# Changing a nanobody against a Mur ligase C-terminal domain

The target was a Mur ligase C-terminal domain-containing protein from Weeksellaceae.

Target sequence: MIGSIRTFYPDKKLLVAFQPHLFSRTKDFAEGFAESLSQADELILLDIYPARELQENFEGITSDWLLKKVTLQNKEISTLSEALGKIQSKDFDILLTVGAGNIDTLYDPIVEWLGEM

Starting nanobody, numbered sequentially rather than by an antibody scheme: QVQLVESGGGSVQAGGSLRLSCAASGKISDFVYFGWFRQAPGKEREGVAALWVGDGKTYYADSVKGRFTVSLDNAKNTVYLQMNSLKPEDTALYYCAANTVFFRNIKDWDESEYWGQGTQVTVSA

A model of the two together, with the target as the first chain:
Amino acid sequence: MIGSIRTFYPDKKLLVAFQPHLFSRTKDFAEGFAESLSQADELILLDIYPARELQENFEGITSDWLLKKVTLQNKEISTLSEALGKIQSKDFDILLTVGAGNIDTLYDPIVEWLGEM
Amino acid sequence: QVQLVESGGGSVQAGGSLRLSCAASGKISDFVYFGWFRQAPGKEREGVAALWVGDGKTYYADSVKGRFTVSLDNAKNTVYLQMNSLKPEDTALYYCAANTVFFRNIKDWDESEYWGQGTQVTVSA
């Protein structure tokens, strides 16, 4: 997915906003996620969306832990509530939002913001 | 593999109506928006209408505002363009486009990831 976007738009600055879904999936696929996310120009990594999982059953599995595996230099952690403001402050050509959790609540505010420009 | 297939084009007299369809072969939830574009002979391709997949918010070019309506049927994976009060200047090849990314600048929509082959609309005086 990110690799395909990178290939299709080689000259565009790519901002990725990623919300990992489930602690268990994040633990199991961490290396693949990190490799894929490192293809972006800039990364906003949201807190893991837990759904019905409990953090206490996945000690140490956090977005901070995943971020350390990402080789991309321009990277940061965000809460969902902070994410829109961070996106709006970035210098990007294209934005890819990824996640099966509640990151989709950002779509309408992003659309409204881009329509003002 | 995503494919977009337009249909519904044809010939109509000025003042008439047409409804274009764009059937998507992929899952619509991966797209952030769909757009309709048109290209008249000797003209650059221009954006006509767009629809955001979330709450269905829409955008229209000034030249079609109030006459065209874009809509989405999630169950059929199909985006529609209802074209009313058609004018000869609406004559063009109409394209459906879709993206999985947001463009910072809306003018960059003509670089969309996915495009249909186009459907011809001809409006005679």

Every structure and outcome here was predicted by computer and judged at the modelled interface, not measured.

Step 1. F103→W, in the nanobody's CDR3, came out behind the starting design in the prediction. Phenylalanine had rested against the target's Y9, K12 and I94, and tryptophan met the same residues, while the nanobody's Y114 picked up a contact with target F8. The larger ring may have fitted less comfortably, but the contacts did not explain the loss. The starting design remained the parent.

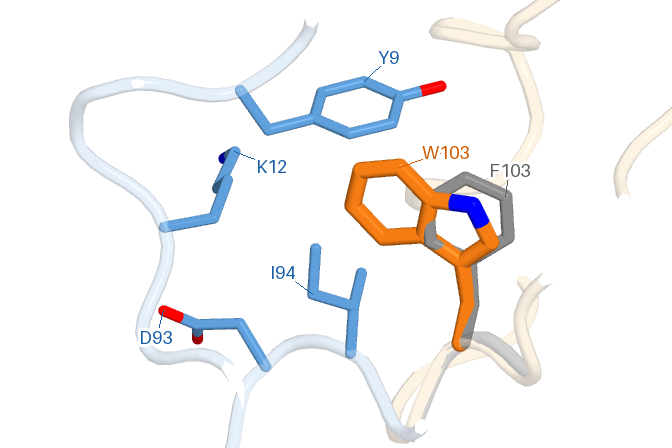
F103→W beside target Y9, K12, D93 and I94, with the old side chain in gray, the new one in orange and the target's residues in blue. These views use one predicted model apiece and draw its polar contacts as dashes; the text goes by what most predictions agree on, which may be fewer bonds.

Step 2. With R104→G/E111→I, both in CDR3, the nanobody was expected to be a far weaker binder. R104 had lain against target F92, D93, W113 and M117, hydrogen-bonding to the backbone of K90 and pairing its own backbone with that of D93. E111 had formed a salt bridge with target K12 and a backbone hydrogen bond to Y9. The variant could not be placed reliably on the target. Losing both charged side chains probably removed important anchors, though their shares could not be separated. The parent stayed.

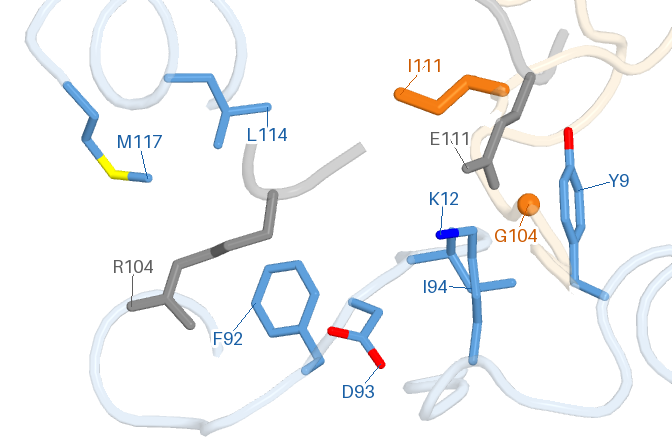
R104→G/E111→I, with the variant laid onto the parent's pose near target Y9, K12, F92, D93 and M117.

Step 3. The CDR3 pair F102→Y/R104→H fell behind in the prediction. Tyrosine kept the backbone hydrogen bond to target L95 and the contacts with L95, I110 and L114, but lost Y107. Histidine kept most of arginine's neighbors, hydrogen-bonding to the backbone of target F92 instead of K90. A hydroxyl may have suited the greasy patch poorly, or histidine may have lacked arginine's reach and charge. Neither change was kept.

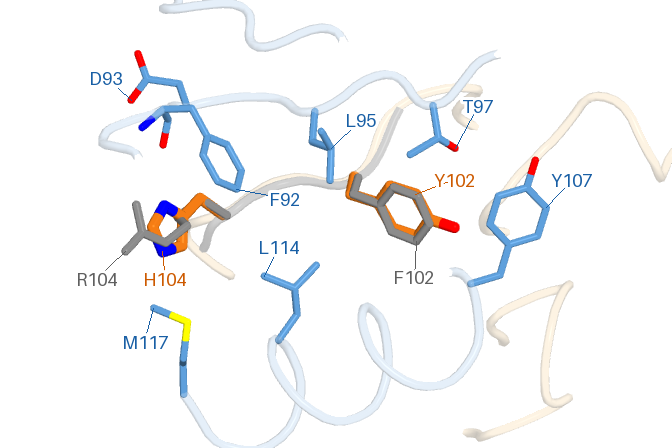
F102→Y/R104→H among target F92, D93, L95, Y107, L114 and M117.

Step 4. D108→T, in the nanobody's CDR3, gave what was expected to be a weaker binder, and was dropped. The aspartate had only grazed target K12, and threonine made no lasting contact with the target. Even a loosely placed negative charge may have been useful near that lysine.

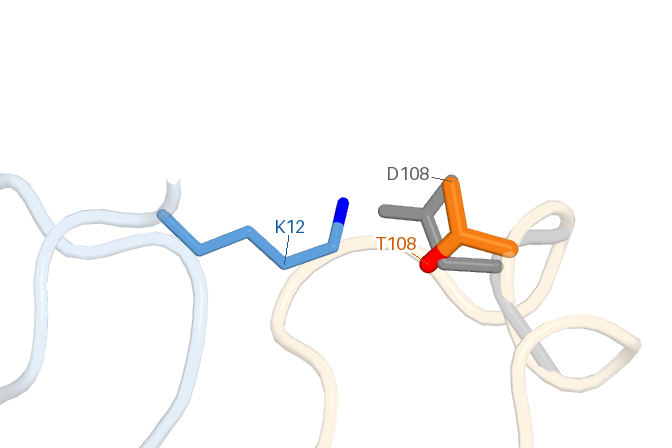
The nanobody's D108→T near target K12.

Step 5. D55→H, in CDR2, came out ahead in the prediction. The aspartate had sat close to the target's own D108, one negative charge beside another. Histidine settled against target D108, V111 and E112 and hydrogen-bonded to E112. Trading repulsion for a hydrogen bond on this acidic helix probably outweighed a lost contact between the nanobody's V101 and target L95. This design became the parent.

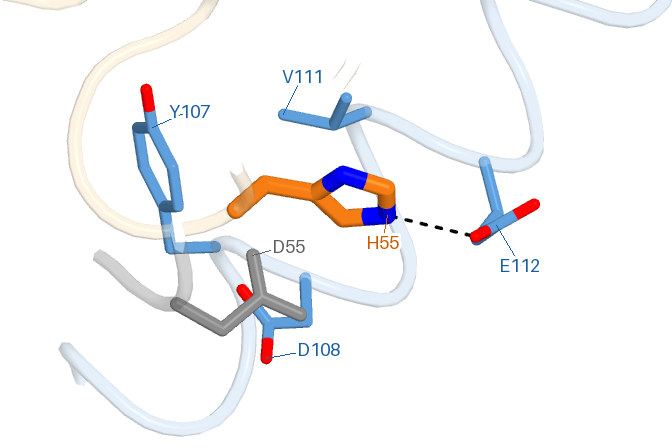
D55→H beside target Y107, D108, V111 and E112.

Step 6. The prediction put N99→E, in CDR3, behind the parent. Asparagine had hydrogen-bonded to target Y9. Glutamate did so too and also pressed against that tyrosine, but the nanobody's E113 lost its packing there. The longer, charged side chain may have crowded its acidic neighbor. N99 stayed.

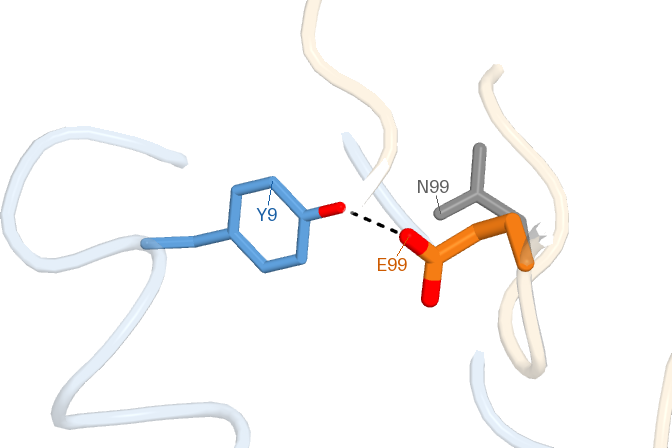
N99→E next to target Y9.

Step 7. After W52→Y in CDR2, the nanobody was expected to be a stronger binder. Tryptophan had leaned on target V111, whereas tyrosine reached both V111 and Y107, a helical turn apart. The slimmer ring, with its polar tip, seemed to fit this face of the helix better. The change was carried forward.

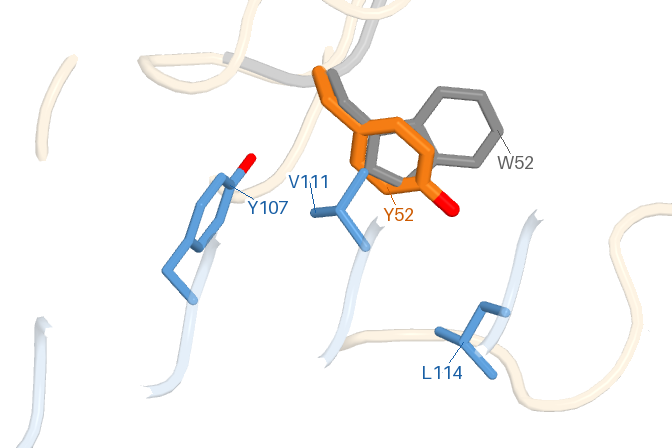
W52→Y beside target Y107, V111 and L114.

Step 8. D108→G left the nanobody far behind in the prediction. In the current parent, this aspartate formed a full salt bridge with target K12. Glycine had no stable contact, and a new salt bridge between the nanobody's K57 and target E112 did not make up the difference. Besides removing the charge, glycine may have loosened CDR3, which would explain the size of the drop. The parent was retained.

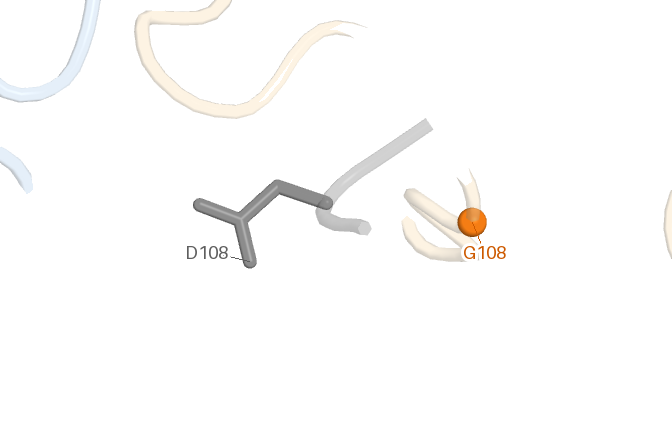
The nanobody's D108→G, with the old binder laid onto the new pose and no target residue near enough to draw.

Step 9. D108→V was expected to make the nanobody a weaker binder. The salt bridge to target K12 disappeared, and valine found no consistent partner. A branched, nonpolar side chain apparently could not stand in for the acid, so it was discarded.

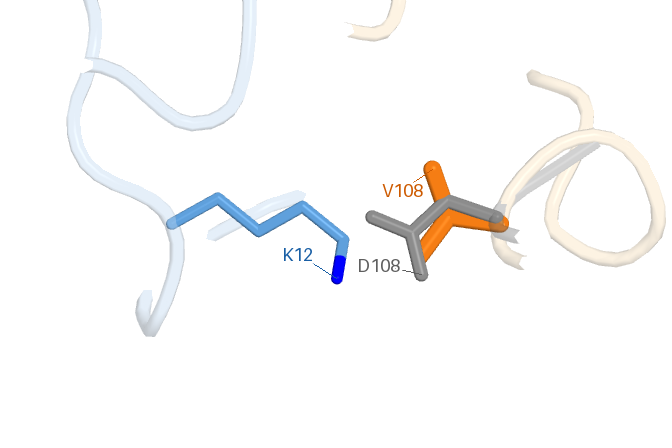
The nanobody's D108→V near target K12.

Step 10. D108→N came out behind in the prediction as well. Asparagine has nearly the shape of aspartate but no charge, and it only brushed target K12. Together with threonine, glycine and valine, it suggested that the charge itself mattered here. The nanobody kept D108.

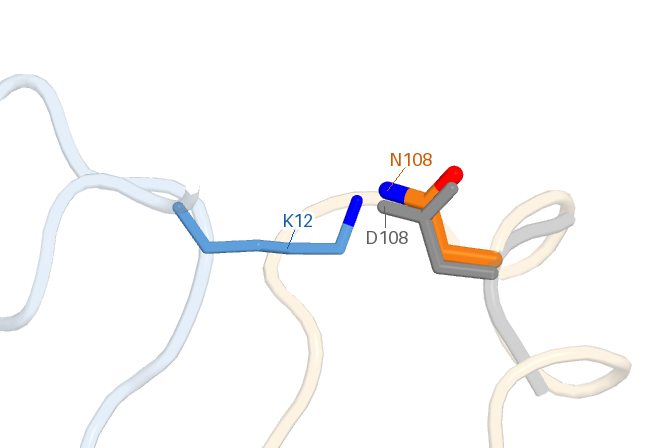
The nanobody's D108→N near target K12.

Step 11. Y52→F, in CDR2, produced a design expected to be a weaker binder. Phenylalanine still met target V111 but lost Y107, and the backbone hydrogen bonds from the nanobody's V32 and V53 to Y107 vanished too. Since only a hydroxyl had been removed, that group probably helped seat the loops against Y107. Tyrosine stayed.

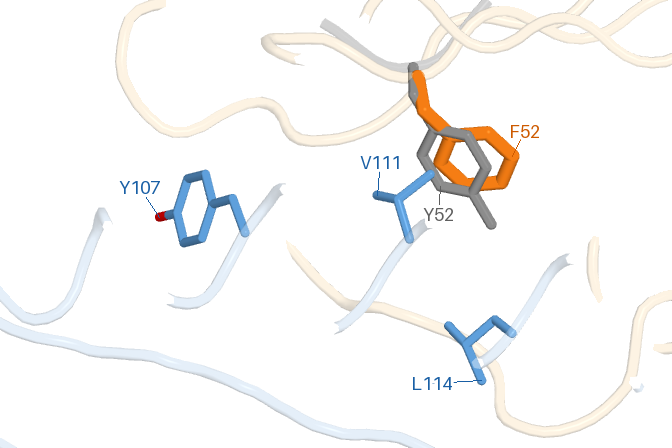
Y52→F beside target Y107, V111 and L114.

Step 12. G54→R/N99→S, spanning CDR2 and CDR3, moved ahead in the prediction. Glycine had made no regular contact, while arginine lay against target Y107, bringing a positive charge to the acidic helix. Serine gave up asparagine's hydrogen bond to target Y9 and touched it only lightly. The arginine was a plausible source of the gain, but neither change was tested alone. Both entered the parent.

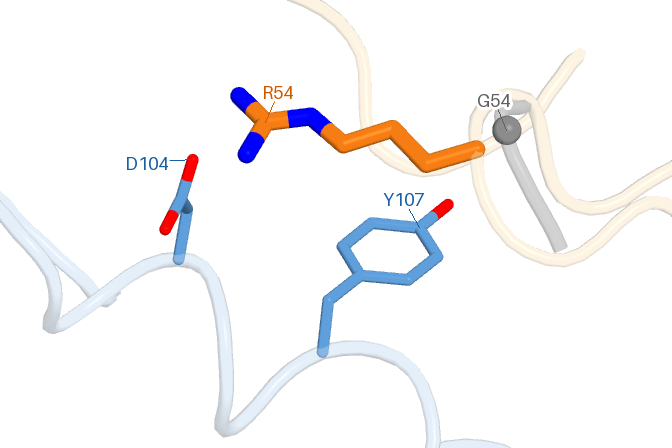
G54→R near target D104 and Y107.

Step 13. F103→Y, in CDR3, finished about level with the parent in the prediction. Tyrosine kept the contacts with target Y9 and I94, added a hydrogen bond to Y9 and lost K12. Elsewhere, the nanobody's R54 gained a backbone hydrogen bond to target Y107, and its V101 reached Y9. Gains and losses may have cancelled, and F103 was retained.

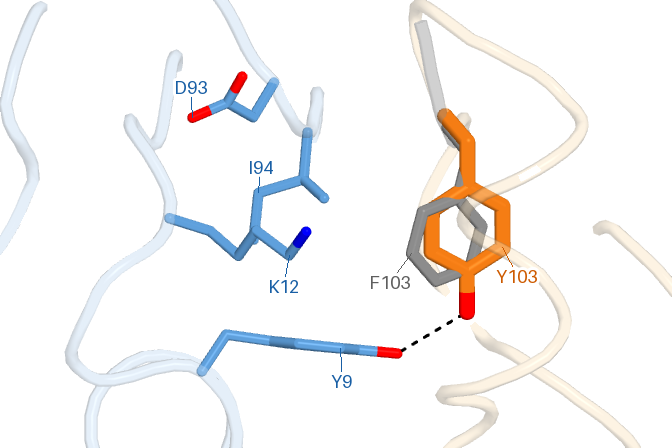
F103→Y beside target Y9, K12, D93 and I94.

Step 14. Y59→P, in CDR2, made little difference to predicted binding. Tyrosine had just skimmed target G115. Proline rested against target M117, and the nanobody's K57 gained a hydrogen bond to the backbone of G115. These contacts at the target's C-terminal end seemed to add little, so the parent was unchanged.

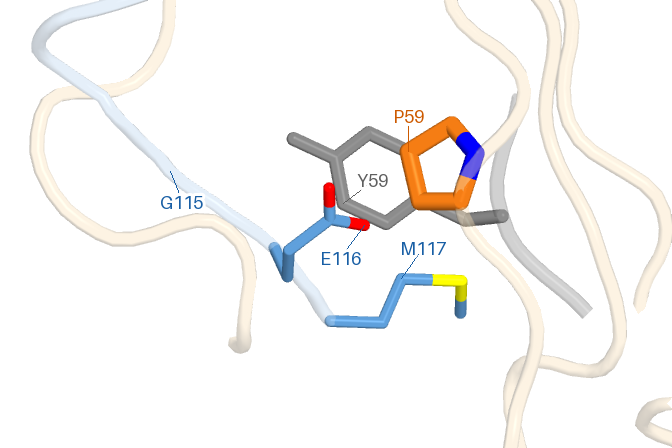
Y59→P near target G115, E116 and M117.

Step 15. With Y33→S in CDR1, the design was expected to be a stronger binder. Tyrosine had made only glancing contact with target Y107, and serine had no persistent contact at all. The smaller residue may have given the neighboring loops room, but the contacts offered no clear explanation. The change was kept.

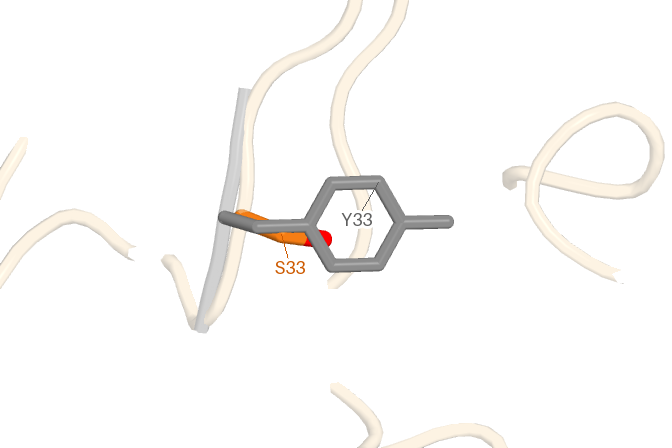
Y33→S, with no target residue near enough to draw.

The best design overall carried Y33→S/W52→Y/G54→R/D55→H/N99→S. It came out far ahead of the start in the prediction, with a confidently modelled interface.

Final sequence: QVQLVESGGGSVQAGGSLRLSCAASGKISDFVSFGWFRQAPGKEREGVAALYVRHGKTYYADSVKGRFTVSLDNAKNTVYLQMNSLKPEDTALYYCAASTVFFRNIKDWDESEYWGQGTQVTVSA

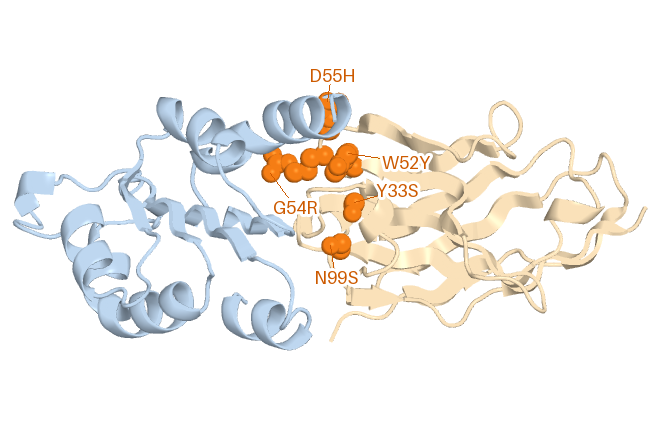
The final complex, with the target in pale blue, the nanobody in pale orange and the side chains that differ from the start as orange spheres.

For this target, the predictions favored a CDR3 with a hydrophobic center and charged anchors. The nanobody's V101, F102 and F103 covered the target's I94–L96 strand and nearby side chains, with F102 bonding to the strand's backbone. R104 held the target's K90–D93 loop, E111 and D108 supplied acids for target K12, and E113 rested on target F8 and Y9. Tyrosine was tolerated at nanobody position 103.

Along the target's acidic helix, they favored tyrosine at nanobody position 52, against V111, and histidine at 55, bonded to E112. Arginine at 54, which arrived together with serine at 99, formed a salt bridge with target D104 in the final model. A small serine was preferred to tyrosine at 33.

The choices to avoid in the nanobody, on these predictions, were aspartate at 55, glutamate at 99, tryptophan at 103, tryptophan or phenylalanine at 52, and an uncharged residue at 108. The paired changes that replaced R104 along with F102 or E111 were also disfavored.